The target is the C1q domain of mouse Multimerin-2: ETGSPVAFYAGSSEGATALQMVKFNTTSINVGSSYFPEHGYFRAPKRGVYLFAVSITFGPGPGMGQLVFEGHHRVPVYSTEQRGGSTATTFAMVELQKGERAWFELIQGSATKGSQPGTAFGGFLMFKT

The starting antibody Fv, numbered sequentially along each chain (H: heavy, L: light, target residues unprefixed): VH: QVQLQESGPGLVKPSETLSLTCTVSGFSDDPYFYHWVRQAPGKGLEWLGVIGTGGFTVYNTPFTSRLTISVDTSKNQFSLKLSSVTAADTAVYYCARRDNSLFLHWGQGTLVTVSS VL: EIVLTQSPDFQSVTPKEKVTITCRASQSVYKALHWYQQKPDQSPKLLIKHASKLLSGIPSRFSGSGSGTDFTLTINSLEAEDAATYYCQQVYSAQWTFGQGTKLEIK

Predicted complex (target, then binder):
Amino acid sequence: ETGSPVAFYAGSSEGATALQMVKFNTTSINVGSSYFPEHGYFRAPKRGVYLFAVSITFGPGPGMGQLVFEGHHRVPVYSTEQRGGSTATTFAMVELQKGERAWFELIQGSATKGSQPGTAFGGFLMFKT
Amino acid sequence: QVQLQESGPGLVKPSETLSLTCTVSGFSDDPYFYHWVRQAPGKGLEWLGVIGTGGFTVYNTPFTSRLTISVDTSKNQFSLKLSSVTAADTAVYYCARRDNSLFLHWGQGTLVTVSS
Amino acid sequence: EIVLTQSPDFQSVTPKEKVTITCRASQSVYKALHWYQQKPDQSPKLLIKHASKLLSGIPSRFSGSGSGTDFTLTINSLEAEDAATYYCQQVYSAQWTFGQGTKLEIK
Repeated sequence: ETGSPVAFYAGSSEGATALQMVKFNTTSINVGSSYFPEHGYFRAPKRGVYLFAVSITFGPGPGMGQLVFEGHHRVPVYSTEQRGGSTATTFAMVELQKGERAWFELIQGSATKGSQPGTAFGGFLMFKT
Repeated sequence: QVQLQESGPGLVKPSETLSLTCTVSGFSDDPYFYHWVRQAPGKGLEWLGVIGTGGFTVYNTPFTSRLTISVDTSKNQFSLKLSSVTAADTAVYYCARRDNSLFLHWGQGTLVTVSS
Repeated sequence: EIVLTQSPDFQSVTPKEKVTITCRASQSVYKALHWYQQKPDQSPKLLIKHASKLLSGIPSRFSGSGSGTDFTLTINSLEAEDAATYYCQQVYSAQWTFGQGTKLEIK
């Protein structure tokens, strides 16, 4: 096997408010069919080290969200911009077991829907372990 | 269809701990946010707190010293404990769920009276 | 804490009239505001999300508007079944808060 690629990238058609899983449902890449836009999560098809990134265009005022990985610490992203329209990005490298999931939750503030530049979530398998 | 049902004692003595359970039926291991909201008789709605997937919690600030929300995923239940209750904690208590469908479901509510 | 203040607290209304309920936030919540209806002895029912988005199955006589600190729920031709208490809720902060409620009764 020359390496079965796994990668996804999706925007959000509706945005989000506080205490909400963000549904990234406008999928533009879903190689390996491991991202589930109807649910808003990625499920690792293989054990390995993955890179995930999220870009959030926050509404005005303080904002916070978290990348969530089953079995791991949450990885936050923040904005303190008062005027709104700021885009903040975070990433994580995480070893996931087969079947473990990754998603994004908005905790504080609002996120605008994905357009350009937008609110987006993506990732790929770096290598199997 | 997701359904939520609150259960627990209807009467609690002052200074004791109020304990309630919400049983969730009709659904799966999808990520969740489970909320508790209460309503004193004749009064408005008051949000108490939330528990999300993996045990992540946020509590309403006045309750942080008295409130614990927990989940038992094996039973599809989540729980509320409110310590050191007074008559001011008499209310109808609701559990509610928000998931990635953006639809908030409420339980029927259960009245808890704090009285000697 | 973001305090939501509704007006009026109570209103006696005649069927077919237009009814307006307001909600004022102590600081901007942008569009992160919801409206609920609660009938006696029932749990709350979501009517409008994100200030102006009417949920499926809610009669079109209901509408919402506003952003920032000032929000309005409108019932354009009141029906008898609309007698209830209405609450606004902000979902901007992780510390969710509700308005104190507006009770509508039929004359």

Everything said here about structures and binding comes from computed predictions, not measurements.

Could H:proline 31 to tyrosine, L:lysine 49 to arginine and L:tryptophan 96 to methionine give the binder a tighter hold? No, the predicted hold is far looser. Originally, H:Pro31 rests against Met21, Tyr41 and Trp103, L:Lys49 forms a salt bridge with Glu14, and L:Trp96 covers Leu19. The variant cannot be placed reliably, so its contacts offer no explanation. The starting design remains the incumbent.

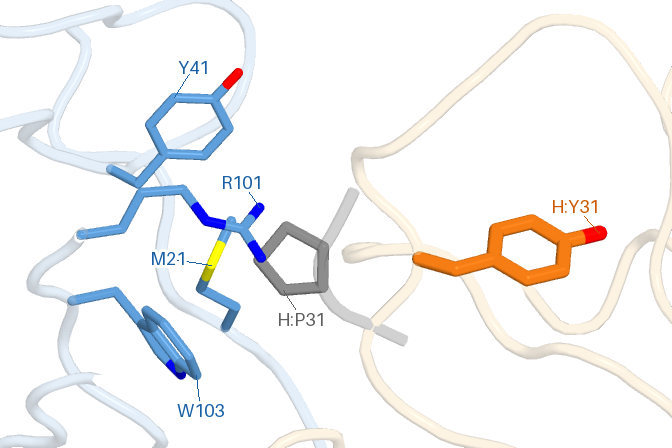
H:proline 31 to tyrosine beside Met21, Tyr41 and Trp103, with the old side chain gray, the new one orange and target residues blue. In every panel, a dashed line is a polar contact in that particular model; the description keeps to bonds found in a majority of the models.

Would a variant with H:asparagine 100 to tyrosine, L:alanine 32 to tyrosine and L:alanine 94 to isoleucine bind the target better or worse than the incumbent? Worse, by prediction, so none is kept. H:Tyr100 additionally reaches Lys23 and Glu38, and L:Tyr32 hydrogen-bonds to Ser110. However, L:Ile94 loses alanine's backbone bond to Gln108, and H:Leu102 leaves Gln20. The combined bulk may unsettle the surrounding fit.

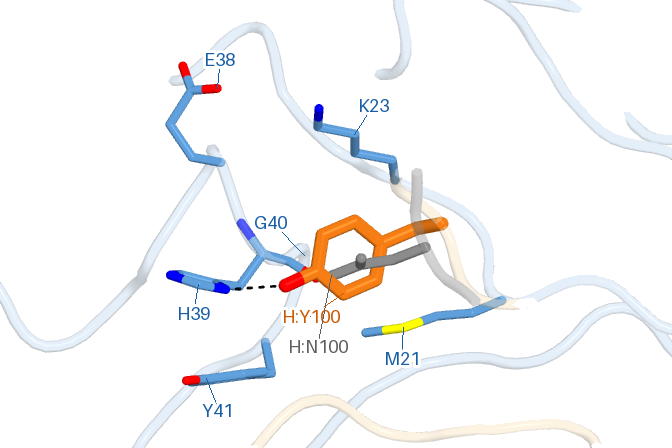
H:asparagine 100 to tyrosine, with Met21, Lys23, Glu38 and His39.

Do H:glycine 54 to serine, H:phenylalanine 56 to threonine and L:tyrosine 92 to leucine make the binder stick better? Yes, predicted binding improves, and this becomes the incumbent. Where glycine had no steady partner, H:Ser54 touches Val68 and hydrogen-bonds to Arg74 and Glu105. H:Thr56 trades packing against Arg74 and Ile107 for hydrogen bonds to Gln66, Arg74 and Glu105. L:Leu92 keeps the backbone bond to Gly109 but loses tyrosine's bonds to Pro60 and Pro62. Small hydroxyl groups plausibly suit the charged patch around Glu105, though this step isolates no substitution.

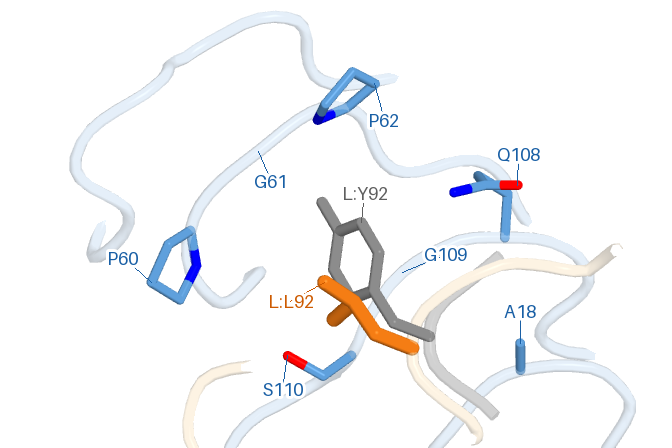
L:tyrosine 92 to leucine, with Pro60, Pro62 and Gly109.

Could H:glycine 52 to alanine, H:arginine 98 to threonine and L:alanine 94 to serine tighten the hold? Yes, the modelled hold is slightly tighter, and all three carry forward. H:Ala52 just reaches Glu105, while L:Ser94 keeps Ile107 but leaves Leu19. H:Thr98 gives up arginine's contacts along Thr17 to Gln20, merely grazing Leu19, and H:Ser101 now hydrogen-bonds to that stretch. Removing the long arginine may let the loop settle differently.

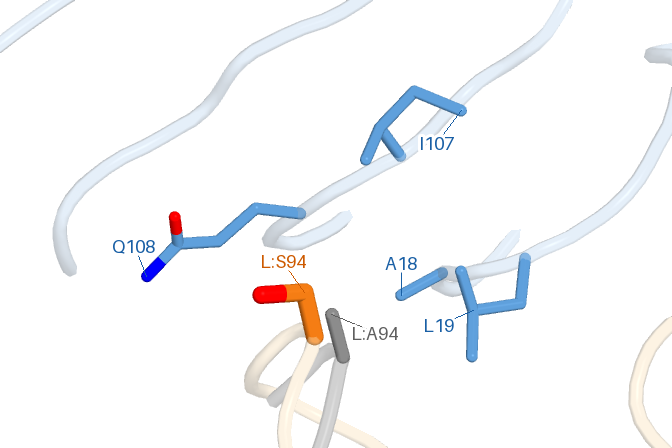
L:alanine 94 to serine, with Leu19, Ile107 and Gln108.

Would the L:tryptophan 96 to leucine variant bind better or worse? Neither: it is predicted to bind about the same, and the incumbent stays. Leucine lies against Leu19 just as tryptophan does, while nearby contacts come and go. A smaller hydrophobic side chain apparently suffices here.

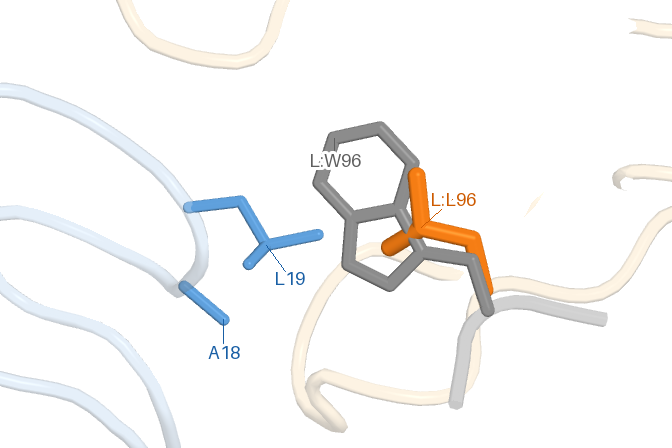
L:tryptophan 96 to leucine, with Ala18 and Leu19.

Does the binder stick better with H:serine 101 to glycine, L:leucine 92 to tyrosine and L:serine 94 to alanine? No, computed binding stays roughly where it was, and none is kept. H:Gly101 loses serine's hydrogen bonds to Thr17, Ala18 and Gln20. L:Tyr92 leaves Gly109 and only brushes Pro60, while L:Ala94 shifts from Ile107 to Leu19. Gains elsewhere, including H:Phe33 against Ile107, may offset any cost.

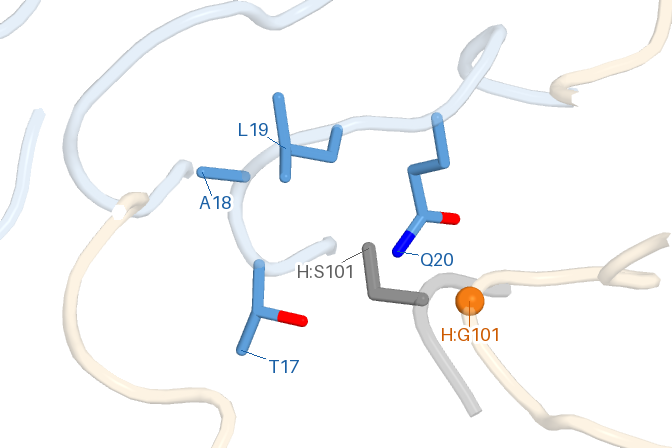
H:serine 101 to glycine, with Thr17, Ala18 and Gln20.

Could H:aspartate 29 to glutamine, H:aspartate 30 to serine and L:serine 93 to histidine strengthen the hold? No, the expected hold is similar, so the incumbent stands. H:Gln29 retains the bond to Arg101, which uses the binder's backbone, and H:Ser30 still hydrogen-bonds to His39. Neither negative charge appears essential. L:His93 meets Gln108 more fully than serine does, without evident benefit.

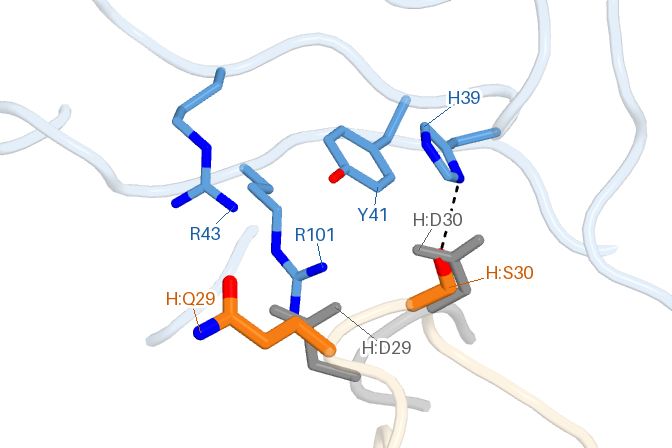
H:aspartate 30 to serine and H:aspartate 29 to glutamine, with His39, Tyr41 and Arg101.

Would a variant with H:phenylalanine 33 to isoleucine, H:threonine 56 to leucine and H:serine 101 to leucine bind better or worse? Far worse than the incumbent, the prediction says. H:Phe33 spans Leu19, Gln20 and Glu105, whereas isoleucine reaches only Gln20. H:Leu56 swaps threonine's hydrogen bonds for contact with Ile107, and H:Leu101 loses serine's bonds and scarcely meets Lys23. Losing the broad ring may matter, but its share cannot be separated.

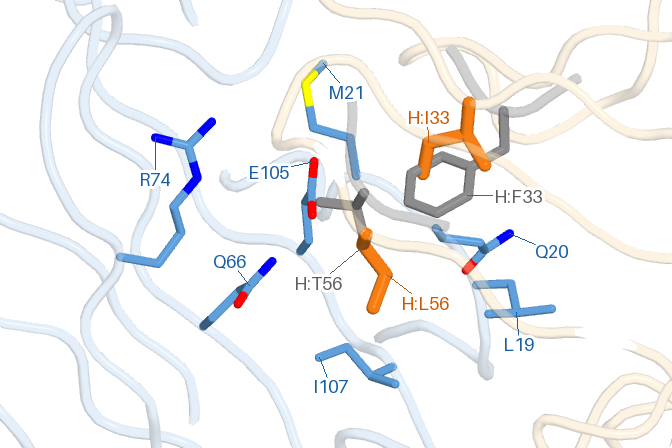
H:phenylalanine 33 to isoleucine and H:threonine 56 to leucine, with Leu19, Gln20, Glu105 and Ile107.

Does L:tryptophan 96 to tyrosine help the binder stick? No, predicted binding is about level, and tryptophan stays. Tyrosine preserves the Leu19 contact and adds a hydrogen bond to the Ala18 backbone, but H:Ser101 loses its own bond there and H:Thr56 loses its bond to Glu105. The result looks like an exchange of bonds with no net gain.

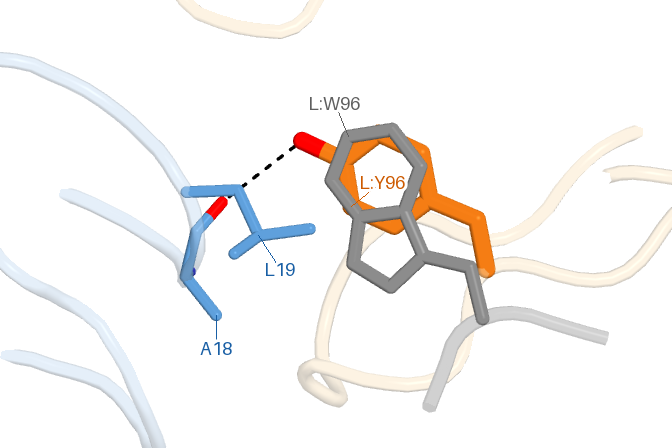
L:tryptophan 96 to tyrosine, with Ala18 and Leu19.

Could H:proline 31 to valine, H:serine 54 to tyrosine and L:valine 91 to tyrosine give a firmer grip? No, the modelled grip is looser, and the incumbent stays. H:Val31 keeps Met21 and Trp103 but misses Tyr41. H:Tyr54 abandons Arg74 and Glu105 for Arg101 and Trp103, while L:Tyr91 touches Thr17 as valine does. Tyrosine may be too long to put its hydroxyl where serine's sits, though any of the substitutions could contribute.

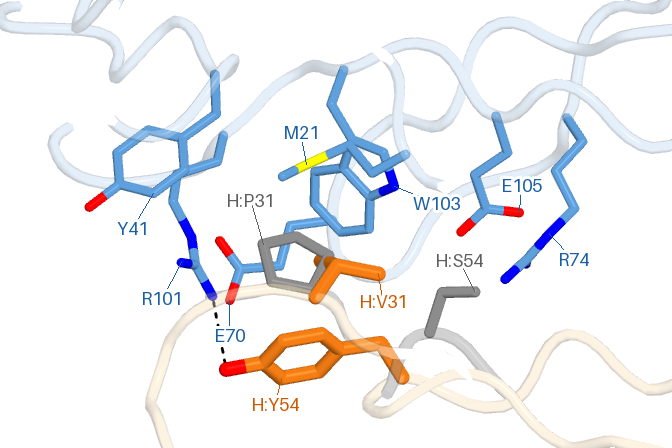
H:serine 54 to tyrosine and H:proline 31 to valine, with Tyr41, Arg74, Trp103 and Glu105.

Would a variant with H:serine 101 to glycine alone bind the target better or worse than the incumbent? Slightly better, by prediction, and it becomes the new incumbent. Serine's hydrogen bonds to Thr17, Ala18 and Gln20 give way to faint contact with Leu19 and Gln20, while the backbone of H:Asn100 gains a bond to Gln20. Glycine's flexibility may allow a more comfortable loop shape. Its earlier companions, L:Tyr92 and L:Ala94, may have masked this small benefit.

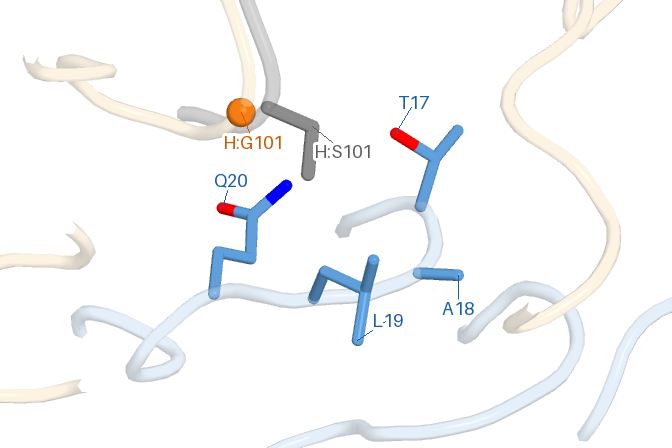
H:serine 101 to glycine, with the target stretch from Thr17 to Gln20.

Do H:proline 31 to phenylalanine, H:phenylalanine 33 to glutamine and L:leucine 92 to threonine improve binding? No, computed binding is far worse, and all are dropped. H:Phe31 keeps proline's partners and adds Arg101, but H:Gln33 loses Glu105, and L:Thr92 loses both packing and backbone bonding with Gly109. Another large setback thus accompanies removal of the H:Phe33 ring, which suggests its importance without proving it.

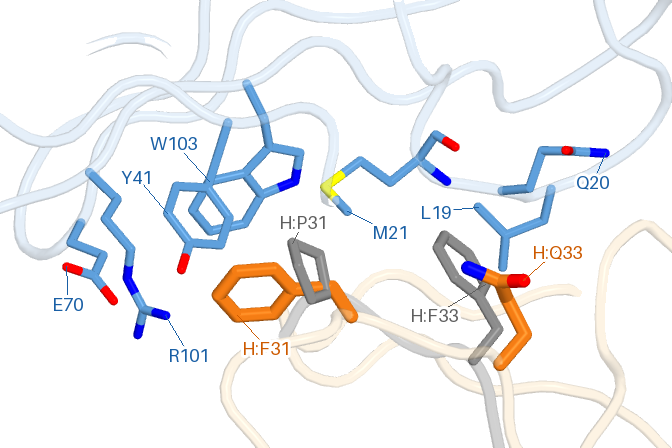
H:proline 31 to phenylalanine and H:phenylalanine 33 to glutamine, with Leu19, Gln20, Tyr41 and Trp103.

Could H:threonine 98 to phenylalanine, H:asparagine 100 to arginine and L:tyrosine 30 to valine tighten the hold? No, the predicted hold is looser than the incumbent's. H:Phe98 leans on Gln20 where threonine only grazes Leu19. H:Arg100 meets Met21 but loses the backbone bond to Gln20, and L:Val30 retains Pro60. Larger side chains may distort the heavy-chain loop beside Gln20, although the contacts do not settle the cause.

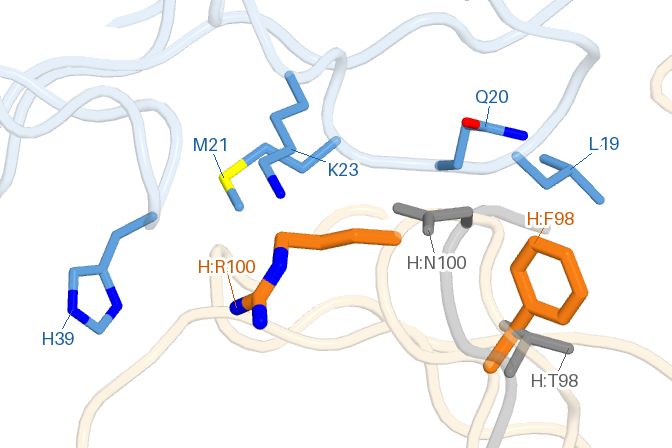
H:asparagine 100 to arginine and H:threonine 98 to phenylalanine, with Leu19, Gln20 and Met21.

Would a variant with H:threonine 56 to asparagine, L:tyrosine 30 to methionine and L:valine 91 to histidine bind better or worse? It is expected to bind worse than the incumbent. H:Asn56 only skims Gln66, Arg74 and Glu105, so polarity alone does not reproduce threonine's bonds. L:Met30 has little of tyrosine's contact with Pro60, and L:His91 replaces packing against Thr17 with a hydrogen bond. A poorer fit across both chains may be responsible.

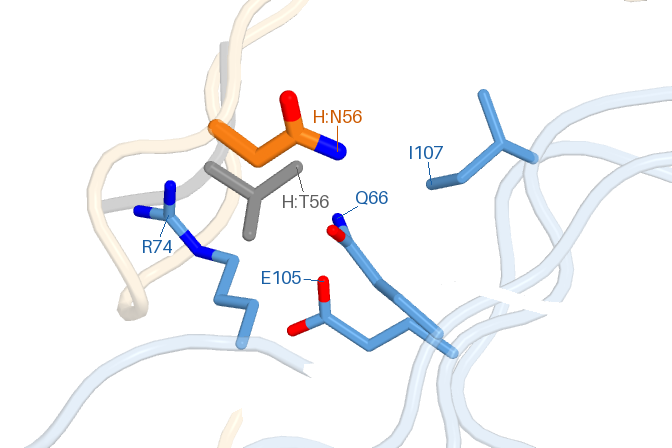
H:threonine 56 to asparagine, with Gln66, Arg74 and Glu105.

Does the binder stick better with H:tyrosine 32 to glycine, H:threonine 56 to phenylalanine and L:tryptophan 96 to leucine? No, modelled binding is roughly unchanged, and the incumbent remains. Neither H:Tyr32 nor its replacement steadily contacts the target, and L:Leu96 still meets Leu19. H:Phe56 lies against Gln66, Arg74 and Ile107, so broad packing may compensate for threonine's lost hydrogen bonds.

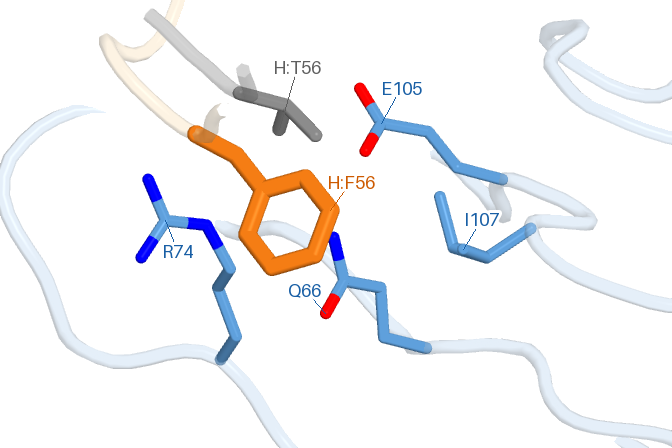
H:threonine 56 to phenylalanine, with Gln66, Arg74 and Ile107.

The best design of the series, predicted to bind far better than the start, is: VH: QVQLQESGPGLVKPSETLSLTCTVSGFSDDPYFYHWVRQAPGKGLEWLGVIATSGTTVYNTPFTSRLTISVDTSKNQFSLKLSSVTAADTAVYYCARTDNGLFLHWGQGTLVTVSS VL: EIVLTQSPDFQSVTPKEKVTITCRASQSVYKALHWYQQKPDQSPKLLIKHASKLLSGIPSRFSGSGSGTDFTLTINSLEAEDAATYYCQQVLSSQWTFGQGTKLEIK

It differs from the start by carrying H:Ala52, H:Ser54, H:Thr56, H:Thr98, H:Gly101, L:Leu92 and L:Ser94, and its interface is modelled with confidence.

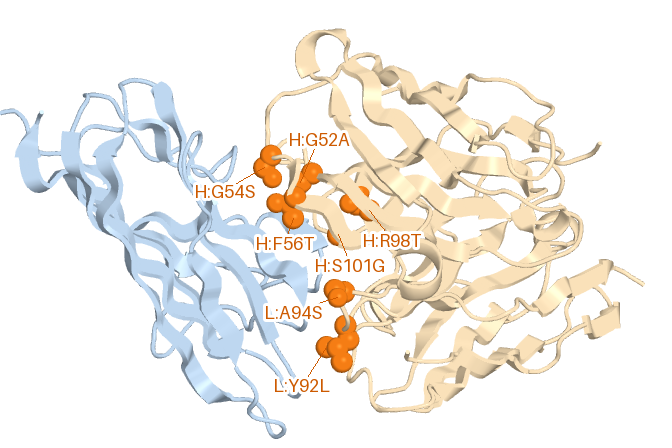
The whole final complex, with the target pale blue, the binder pale orange and side chains that differ from the start as orange spheres.

Against this target, the predictions favor hydrophobic cover for Leu19, supplied by H:Phe33, H:Trp47, H:Val50, H:Val58 and L:Trp96, the last replaceable by leucine or tyrosine. They also favor keeping the H:Phe33 ring, as well as the compact H:Pro31 against Met21, Tyr41 and Trp103. Every variant replacing either fares worse, though always alongside other substitutions.

At the polar patch of Gln66, Arg74 and Glu105, the favored partners are the small hydroxyl residues H:Ser54 and H:Thr56, with phenylalanine a plausible alternative to the threonine. Beside Gln20, modest side chains do best: H:Thr98, H:Asn100 and H:Gly101, the only substitution whose predicted benefit is shown alone. On the light chain, L:Val91, L:Leu92 and L:Ser94 supply backbone bonds to Ala18, Gly109 and Gln108, while L:Tyr30 rests on Pro60.

The predictions disfavor combinations that put bulky residues in place of H:Ser54 or H:Asn100, or leucine or asparagine in place of H:Thr56. Extra contacts at one position seem to offer little when the surrounding fit is lost.